# Supplementary Note: Residue Substitutions in a Minibinder Against a Type 1 Copper Domain Protein

## The target and its binding site

The target is a blue (type 1) copper domain-containing protein from Bacteroidota, and the sequence shown may be one domain of it. Proteins of this class typically hold a copper ion that serves in electron transfer.

Target sequence: MKKYSALIIIIITSLFACTNNSNGFEKNQDKIYEPASLEASTPIDTRDTITVIASGANMSEMQFDTKLIKVPAQKQITIKLVNESTDATMPHNFVVIKNGTANDVGQAGYKHLDNAYVSPQDENVFGHTPLAQINETVYLTFTTPNAGEHQFICSYPGHWGMMKGIFITE

The binder is a helical minibinder of 86 residues.

Starting binder sequence: QKKKGPYNYSEKDLEDLKQMILAYARYKKAKLYRRVREEGLSPEEFAEAFAEFLENLSEKLEEFFEKFDEDYPEEFEKLVKLFENQ

Here is the predicted structure of the unmutated complex.
């Protein structure tokens, strides 16, 4: 039996249970309401410091420990990046960028090794950490962008295809 | 060597998540029944579409629960109890 089958059965059964909707505002059951996606229903993380762990022993295993970060808009937060990778050739950073600009940011930063492979004053970058070598911890303190869907990547050459995620501010 | 995810789910957050999961499932059901009505599906076509709906919903929920349990095992146990007590 699949581990989650009992829970899924409860949910499916609830779709067909006879329920008394007595609040008076939801009388027409054939109306279709489009809820937020399951990803969009993730609660806002209100911590002042958000820890992100980078790991992996090679280019096929490298990853951040999350693909989604959701935080308040226009708030000063700290991203704590811990590089737990096991290969000395796997330095990583954490770069918060405009949605859809990962290739532009990575290509612009390609020759800027002295600035953690981020082009200085890149208009597509909201903030970035320094590079973390293996077993290092680095920090980014910045004010989060306006409400919207953004992205995060590692901008080290060749990494942003595998190391990326969604950075939502509300 | 699974690591706990970065979010700190409160009891209210878990209740909100439960409600959003139910709303998602209700939306998928409503979308199926609207298709049945608008396209005039035969009983055989409805049975096929209904099976597809169950399969797709189950797969999506399993993917979500697997990742949530992996990242937030203690919070997942609480979420399960919220569904069990409805």
């Amino acid at each position: 039996m699949k581990k989650y089958s009992a829970l899924i059965i409860i949910i499916i059964t609830s779709l067909f249970a006879c329920t008394n909707n007595s609040n008076g505002f939801e009388k027409n059951q054939d109306k279709i309401y489009e809820p937020a996606s399951l990803e969009a229903s993730t609660p806002i993380d209100t911590r002042d410091t958000i820890t992100v762990i980078a790991s992996g022993a090679n280019m096929s295993e490298m990853q951040f420990d999350t693909k989604l970060i959701k935080v308040p808009a226009q708030k000063q937060i700290t991203i704590k990046l811990v590089n737990e990778s096991t290969d000395a050739t796997m330095p990583h950073n954490f770069v918060v960028i405009k949605n859809g600009t990962a290739n532009d940011v990575g290509q612009a930063g390609y020759k800027h090794l002295d600035n953690a492979y981020v082009s200085p004053q890149d208009e597509n970058v909201f903030g970035h950490t320094p590079l973390a070598q293996i077993n290092e911890t680095v920090y980014l303190t910045f004010t989060t962008p306006n409400a919207g869907e953004h992205q995060f990547i590692c901008s080290y050459p060749g990494h942003w295809g595998m190391m990326k995620g969604i950075f939502i501010t509300e | 060597q699974k690591k706990k995810g970065p979010y700190n789910y409160s009891e209210k957050d878990l209740e909100d998540l439960k409600q959003m999961i139910l709303a998602y499932a209700r939306y998928k059901k409503a979308k199926l029944y609207r298709r049945v009505r608008e396209e005039g599906l035969s009983p055989e076509e409805f049975a096929e579409a209904f099976a597809e709906f169950l399969e797709n919903l189950s797969e999506k929920l399993e993917e979500f629960f697997e990742k949530f349990d992996e990242d937030y095992p203690e919070e997942f146990e609480k979420l399960v109890k919220l569904f069990e007590n409805q």

In the starting model, the binder addresses two regions of the target. Its helix 2 lies along the target's N-terminal helix, where binder Phe50, Leu54, Leu61 and Phe65 meet a greasy row that includes target Ile8, Ile11, Ile12 and Phe16. Nearby, binder Asp69 pairs with target Lys3 and hydrogen-bonds to target Tyr4. Binder helix 1 reaches a second region, target residues Ile32 to Ser41. Structures and changes in binding alike are computed, by a model that scores predicted interfaces; none is measured. Each variant below is compared with the parent, meaning the best design so far.

## Helix 1 and the target surface it faces

The first variant combines E11D, Q19G and Y27F, all in binder helix 1. In the parent, Glu11 and Gln19 have no steady target contact, while Tyr27 packs against target Ile32, Tyr33, Glu34 and Pro35. Once E11D, Q19G and Y27F are made, the interaction with the target is predicted to be greatly strengthened, and this variant becomes the parent. The pose shifts, so that Phe27 now lies against target Tyr117, Tyr156 and Pro157. Binder Met20 meets target Trp160, Asp16 forms a salt bridge with target Lys164, and the backbone of Glu15 hydrogen-bonds to target Asn103. An aromatic side chain plausibly suits the new tyrosine-rich surroundings of position 27, but the three substitutions are not separated.

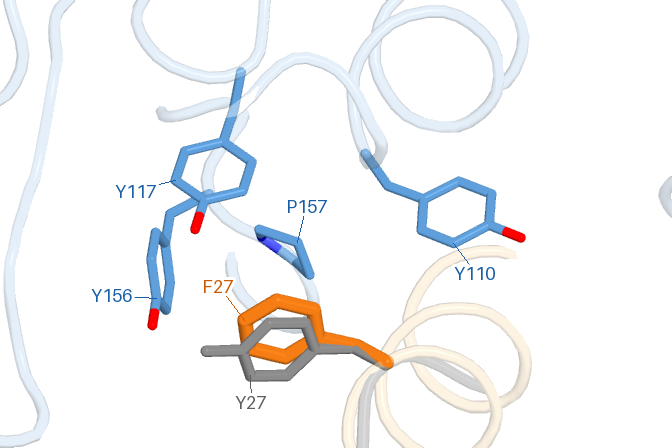
Close-up of Y27F with the earlier binder laid onto the new pose, the old side chain in gray, the new one in orange, and target Tyr110, Tyr117, Tyr156 and Pro157 in blue. The close-ups each come from a single predicted structure, whose polar contacts are dashed; the discussion ignores those that don't recur across predictions.

## The N-terminal loop and helix 2

The next variant carries Y9I, D11E and E66M. Binder Tyr9, in the loop before helix 1, grazes target Gly161 and Met162; Asp11 has no steady contact; Glu66, in helix 2, packs on target Tyr4. The binder is changed by Y9I, D11E and E66M, and what follows for predicted binding is severe impairment, so the parent stands. Met66 still packs on target Tyr4, but Ile9 touches nothing steadily. The pose shifts, and binder Lys12, Asp13 and Glu15 lose their contacts with target Gly100, Lys164 and Asn103. The loss probably reflects this wider disruption more than the contact at position 66.

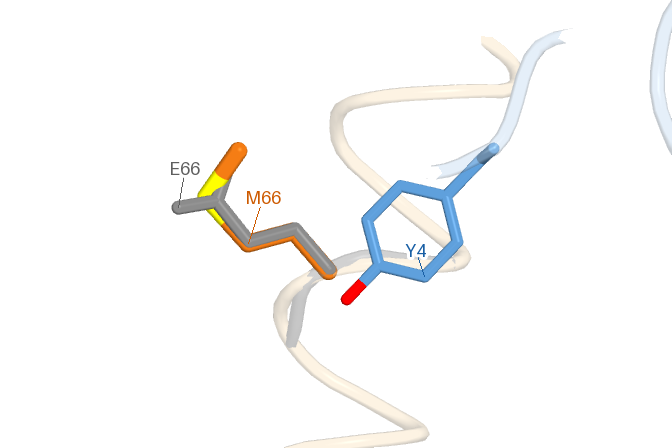
Close-up of E66M with the earlier binder laid onto the new pose, showing target Tyr4.

Another variant joins Y9F to two helix 2 substitutions, F50M and L61V. In the parent, Phe50 packs on target Phe16, and Leu61 on target Ile8 and Ile11. Y9F, F50M and L61V together greatly weaken predicted binding, and the parent is kept. The model settles on no reliable pose, so the new contacts cannot be read. Valine is smaller than leucine and may fill the space beside the two isoleucines less well, though nothing isolates its effect.

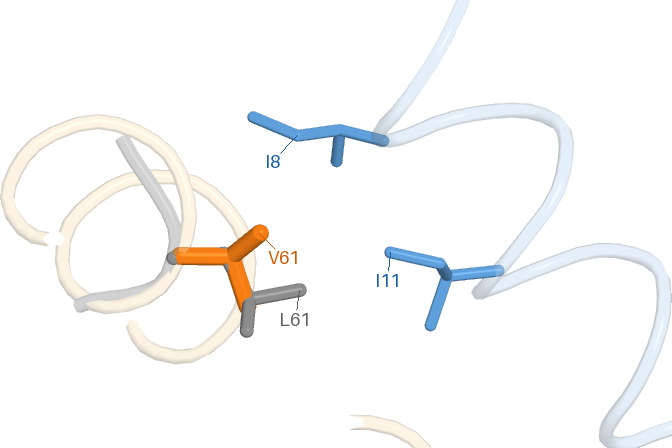
Close-up of L61V, with the variant laid onto the earlier design's pose, showing target Ile8 and Ile11.

## The Gly158–Met162 loop of the target

Two helix 1 substitutions, M20F and Y24M, are now made with S58D in helix 2. Parent Met20 nestles against target Gly158, His159, Trp160, Gly161 and Met162; Tyr24 packs on target Met59 and Gly158; Ser58 lightly meets target Ile8 and Ile12. Once M20F, Y24M and S58D are made, the interaction with the target is predicted to be badly undermined, and the parent remains. Phe20 keeps only target Gly158 and Trp160, and Met24 has no steady contact. Asp58 gains a salt bridge with target Lys2, as opposite charges allow, but this evidently does not make up for what is lost elsewhere.

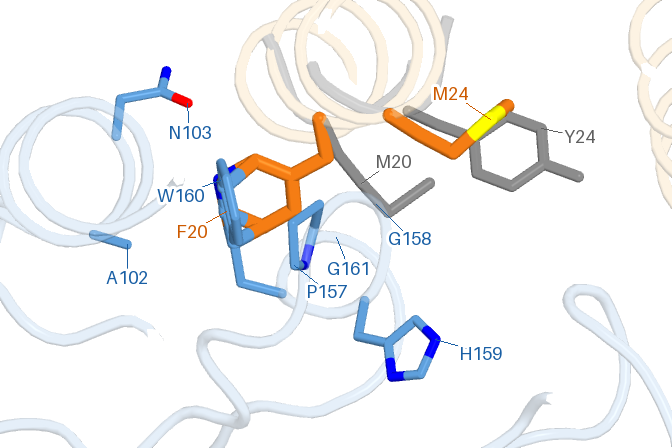
Close-up of M20F and Y24M, showing target Ala102, Asn103, Pro157, Gly158, His159, Trp160 and Gly161.

Position 20 is changed again in a variant with M20V, A25I and E62I. Met20 has the contacts just described, Ala25 packs on target Leu15, and Glu62 sits lightly by target Lys2, Tyr4 and Ile8. The binder is changed by M20V, A25I and E62I. What follows for binding, by prediction, is heavy impairment, and the parent is retained. No dependable pose emerges. Valine is shorter than methionine and probably reaches less of the loop, while E62I removes a negative charge near a lysine; the shares of the three cannot be told apart.

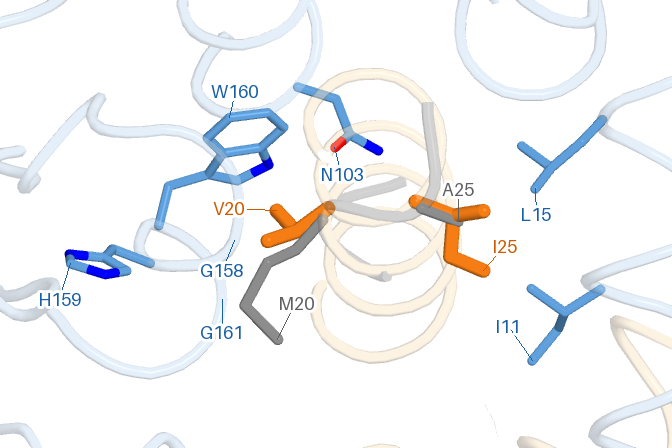
Close-up of M20V and A25I, with the variant laid onto the earlier design's pose, showing target Ile11, Leu15, Asn103, Gly158, His159, Trp160 and Gly161.

## The target's N-terminal helix

Y9A, L54P and F65R come next. Tyr9 grazes target Gly161 and Met162, Leu54 packs on target Ile12, and Phe65 sits among target Tyr4, Leu7, Ile8 and Ile11. Y9A, L54P and F65R sharply weaken binding in the prediction, leaving the parent in place. The pose is again unreliable. Proline tends to break a helix, and arginine brings a charge to a mostly greasy patch, so either could plausibly contribute.

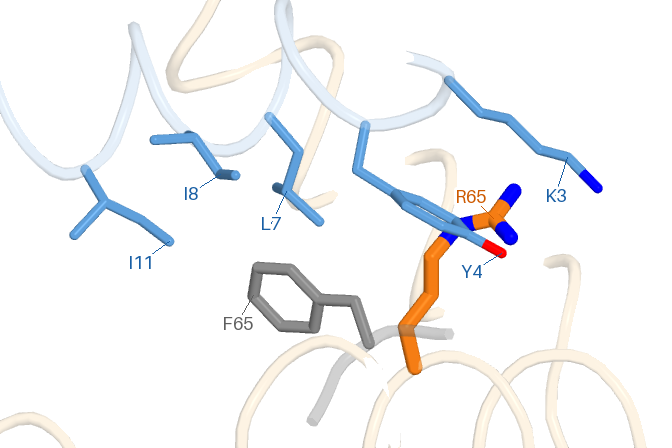
Close-up of F65R, with the variant laid onto the earlier design's pose, showing target Lys3, Tyr4, Leu7, Ile8 and Ile11.

A further variant has L22Q and F27I in helix 1 and F65V in helix 2. Leu22 lightly touches target Ile11 and Ser14, Phe27 packs on target Tyr117, Tyr156 and Pro157, and Phe65 has the contacts given above. Once L22Q, F27I and F65V are made, the interaction with the target is expected to be strongly undermined; the parent is unchanged. Gln22 has no steady contact, Ile27 keeps target Pro157 and meets Tyr110, and Val65 retains only target Tyr4 and Leu7. Both positions 27 and 65 lose an aromatic ring and some contacts, a likely part of the cost.

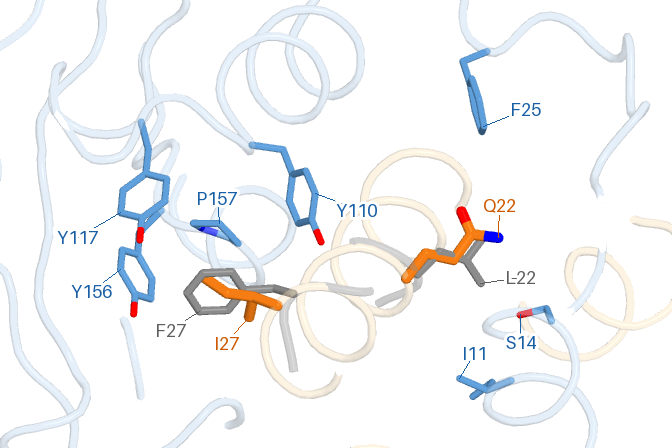
Close-up of F27I and L22Q, showing target Ile11, Ser14, Phe25, Tyr110, Tyr117, Tyr156 and Pro157.

With Y7W, L22F and F65Y, every new side chain is aromatic. Parent Tyr7, in the N-terminal loop, packs on target Lys67; Leu22 and Phe65 are as before. The binder is changed by Y7W, L22F and F65Y, and what follows for predicted binding is marked impairment, so the parent carries on. Trp7 still packs on target Lys67, Phe22 settles more firmly on target Ile11 and Ser14, and Tyr65 loses only target Ile11. Tyrosine's added hydroxyl may sit poorly in greasy surroundings, but the contacts do not clearly explain so large a drop.

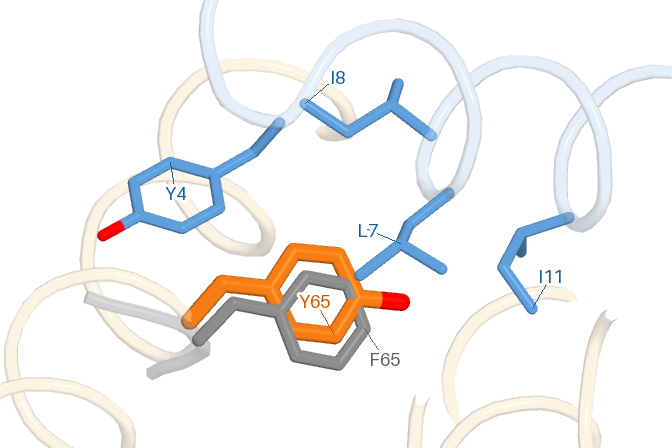
Close-up of F65Y, showing target Tyr4, Leu7, Ile8 and Ile11.

The following variant carries M20E, E62D and K67T. Met20 faces the target's Gly158–Met162 loop, Glu62 lies near target Lys2, Tyr4 and Ile8, and Lys67 packs on target Ser60. M20E, E62D and K67T greatly weaken binding, the model predicts, and the parent holds. Glu20 keeps all its loop neighbors except Met162, Asp62 packs on target Lys2, and Thr67 gains a hydrogen bond to target Ser60. Binder Asp69, however, loses its salt bridge with target Lys3. A charge at position 20 probably suits the loop less well than methionine does.

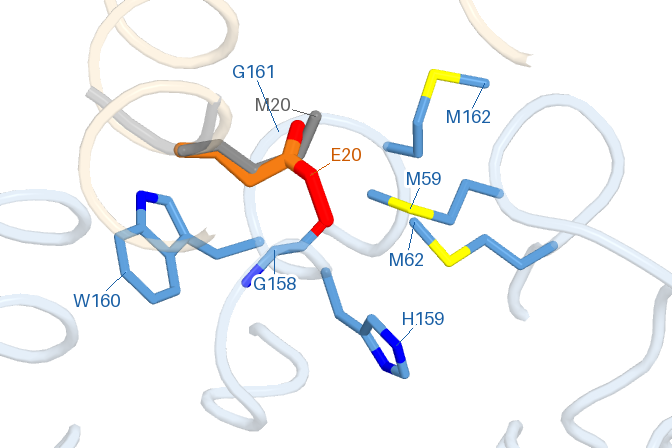
Close-up of M20E, showing target Met59, Met62, Gly158, His159, Trp160, Gly161 and Met162.

## Target Lys3 and Tyr4, and the outer face of helix 1

L17I and A30M in helix 1 are combined with D69E in helix 2. Leu17 packs on target Gly161 and Met162, Ala30 has no steady contact, and Asp69 forms a salt bridge with target Lys3 while hydrogen-bonding to and packing on target Tyr4. Once L17I, A30M and D69E are made, the interaction with the target is predicted to be strengthened, and this variant becomes the new parent. Ile17 keeps both neighbors, Met30 now packs on target Lys111, and Glu69 keeps the salt bridge and hydrogen bond. The larger side chain at position 30 plausibly helps by adding contact, though the gain belongs to the three together.

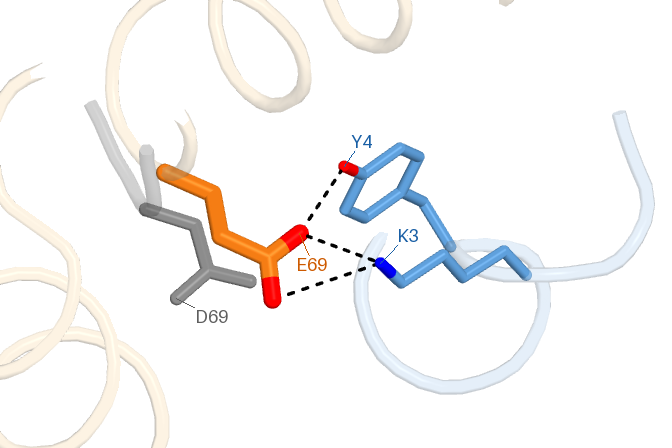
Close-up of D69E, showing target Lys3 and Tyr4.

Y7F, F27I and F83M are then tried on this new parent. Tyr7 hydrogen-bonds to target Gln63 and packs on Lys67; Phe27 packs on target Tyr110, Tyr117, Tyr156 and Pro157; Phe83, in helix 3, packs on target Leu7 and Ile11. The binder is changed by Y7F, F27I and F83M. What follows for binding is a predicted impairment, and the parent is kept. Phe7 moves to target Ile166, Ile27 retains only Pro157, and Met83 keeps both its neighbors. Phenylalanine lacks the hydroxyl tyrosine can use for hydrogen bonding, and isoleucine lacks an aromatic ring, so both changes may contribute.

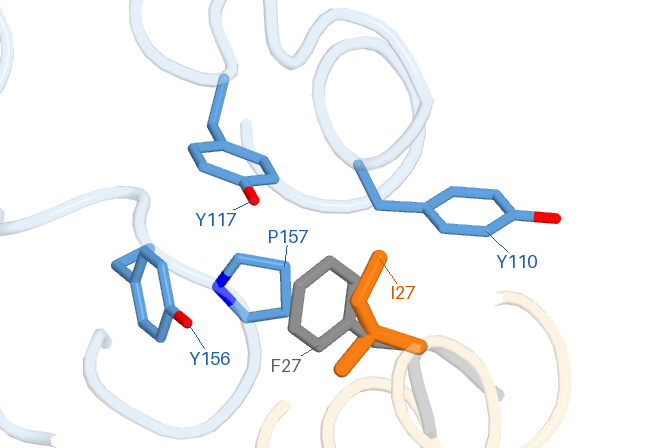
Close-up of F27I, showing target Tyr110, Tyr117, Tyr156 and Pro157.

Another variant makes G19Q, S58T and E69D. The backbone of Gly19 hydrogen-bonds to target Gln107, Ser58 packs on target Ile8, and Glu69 engages target Lys3 and Tyr4. G19Q, S58T and E69D weaken binding in the model's estimate, and the parent stays. Gln19 loses the backbone hydrogen bond and packs on target Asn103 instead; Thr58 still meets Ile8; Asp69 keeps both polar contacts. The bulk of glutamine may disturb the close approach at position 19, since the contact of binder Glu15 with Asn103 is lost as well.

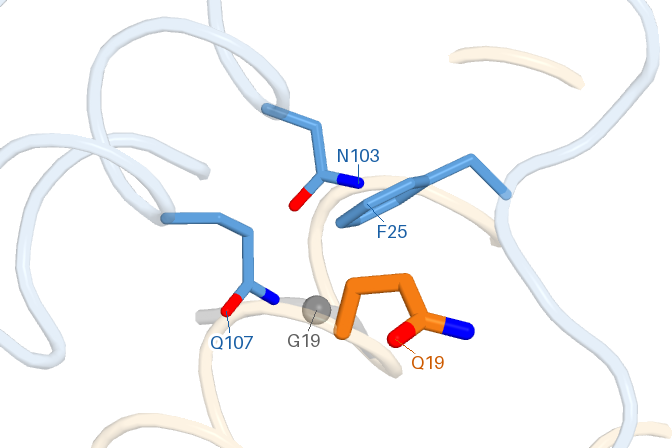
Close-up of G19Q, showing target Phe25, Asn103 and Gln107.

## Both helices against the target

K18R and M20R alter helix 1, and F50D alters helix 2. Lys18 has no steady contact, Met20 packs across the Gly158–Met162 loop, and Phe50 packs on target Phe16. Once K18R, M20R and F50D are made, the interaction with the target is computed to be severely undermined, and the parent is retained. The pose shifts: Arg20 packs on target Ser41, while Arg18 and Asp50 have no steady contact. Charged groups probably fit poorly where methionine and phenylalanine had packed.

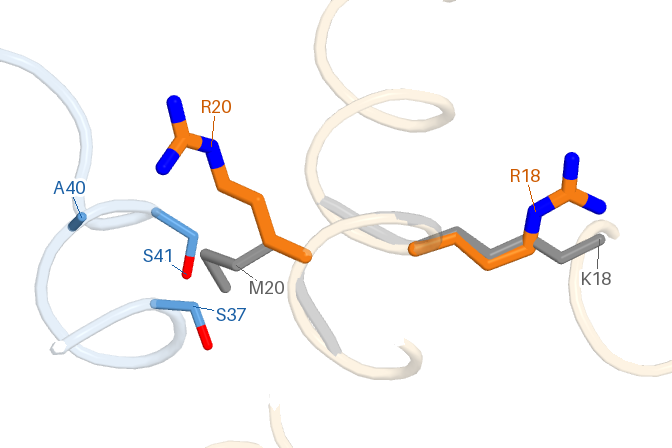
Close-up of M20R and K18R with the earlier binder laid onto the new pose, showing target Ser37, Ala40 and Ser41.

The variant with L54T, E69K and F76L touches helices 2 and 3. Leu54 packs on target Ile12, Glu69 pairs with target Lys3 and hydrogen-bonds to Tyr4, and Phe76 packs on target Tyr4 and Leu7. The binder is changed by L54T, E69K and F76L, and what follows for binding is an expected impairment; the parent is unchanged. Thr54 only grazes Ile12, Leu76 loses Leu7, and Lys69 keeps a faint contact with Tyr4. Lysine at position 69 places like charge near target Lys3, a likely contributor.

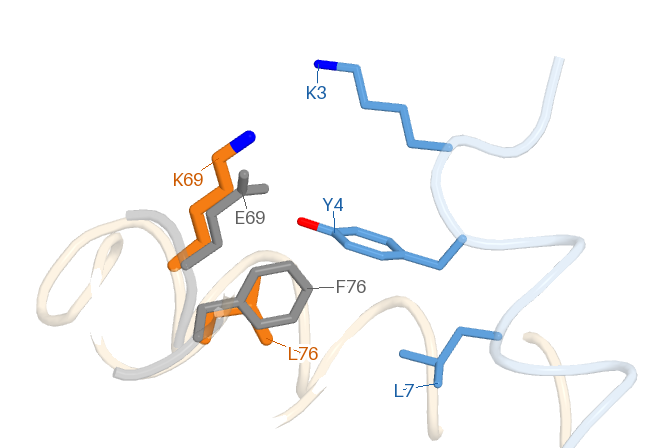
Close-up of F76L and E69K, showing target Lys3, Tyr4 and Leu7.

E15D, F53Y and V80H follow. The backbone of Glu15 hydrogen-bonds to target Asn103, Phe53 lightly touches target Leu15, and Val80 lightly touches target Leu7. E15D, F53Y and V80H have essentially no effect on predicted binding, so the parent is not replaced. Asp15 keeps the backbone bond and adds another hydrogen bond to Asn103, and His80 packs more firmly on Leu7. Binder Gly19 and Arg26, however, lose their hydrogen bonds to target Gln107, so gains and losses may roughly cancel.

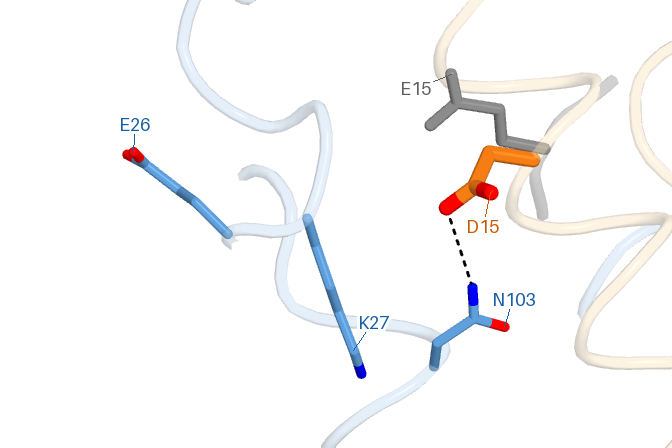
Close-up of E15D, showing target Glu26, Lys27 and Asn103.

Y24K and F27S in helix 1 accompany E66D in helix 2. Tyr24 packs on target Met59 and Gly158, Phe27 on target Tyr110, Tyr117, Tyr156 and Pro157, and Glu66 on target Tyr4. Once Y24K, F27S and E66D are made, the interaction with the target is predicted to be profoundly undermined, and the parent is kept. The binder adopts a different pose in which Lys24 and Ser27 have no steady contact, although Asp66 gains a hydrogen bond to Tyr4. Losing two aromatic side chains from helix 1 is the likeliest cause.

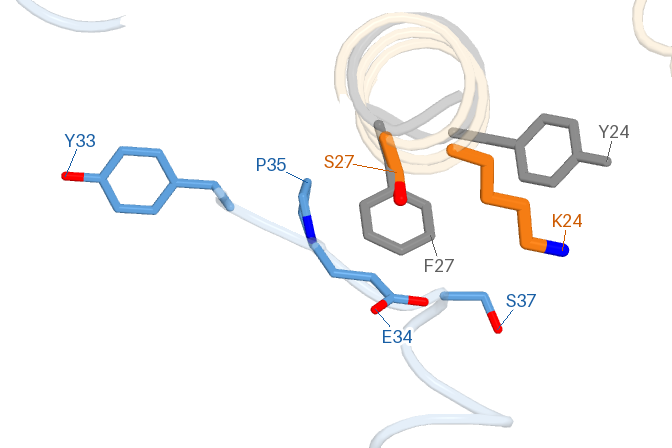
Close-up of F27S and Y24K with the earlier binder laid onto the new pose, showing target Tyr33, Glu34, Pro35 and Ser37.

## The complete interface

The overall best design is the parent that carries E11D, Q19G and Y27F together with L17I, A30M and D69E. It is predicted to bind far better than the starting design.

Final binder sequence: QKKKGPYNYSDKDLEDIKGMILAYARFKKMKLYRRVREEGLSPEEFAEAFAEFLENLSEKLEEFFEKFEEDYPEEFEKLVKLFENQ

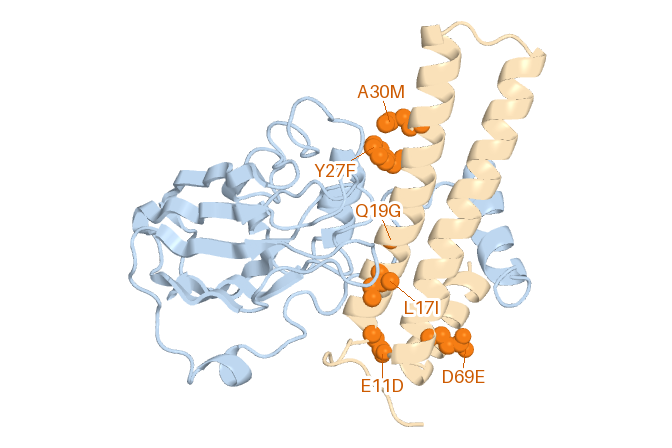
The whole final complex, with the target in pale blue, the binder in pale orange, and the side chains that differ from the start as orange spheres.

## What this target wants from a binder

The predictions favor a binder that covers two surfaces at once. On helix 1, position 27 favors phenylalanine against target Tyr110, Tyr117, Tyr156 and Pro157; variants with isoleucine or serine there all fare worse. Position 20 favors methionine against the Gly158–Met162 loop, since those with phenylalanine, valine, glutamate or arginine all fall well behind. Tyrosine at position 24 and glycine at position 19 also look worth keeping.

On helix 2, the target's N-terminal helix calls for greasy side chains: phenylalanine at positions 50 and 65, and leucine at 54 and 61. Charge at 50 or 65, or proline at 54, is best avoided. Position 69 should stay acidic, to pair with target Lys3; whether glutamate truly surpasses aspartate is unresolved, because both keep that pairing. Position 15 seems more tolerant, as aspartate there comes with no net change.

Because substitutions were always made in threes, these preferences are inferences about positions, not isolated effects, and only experiment can show whether any of these designs binds.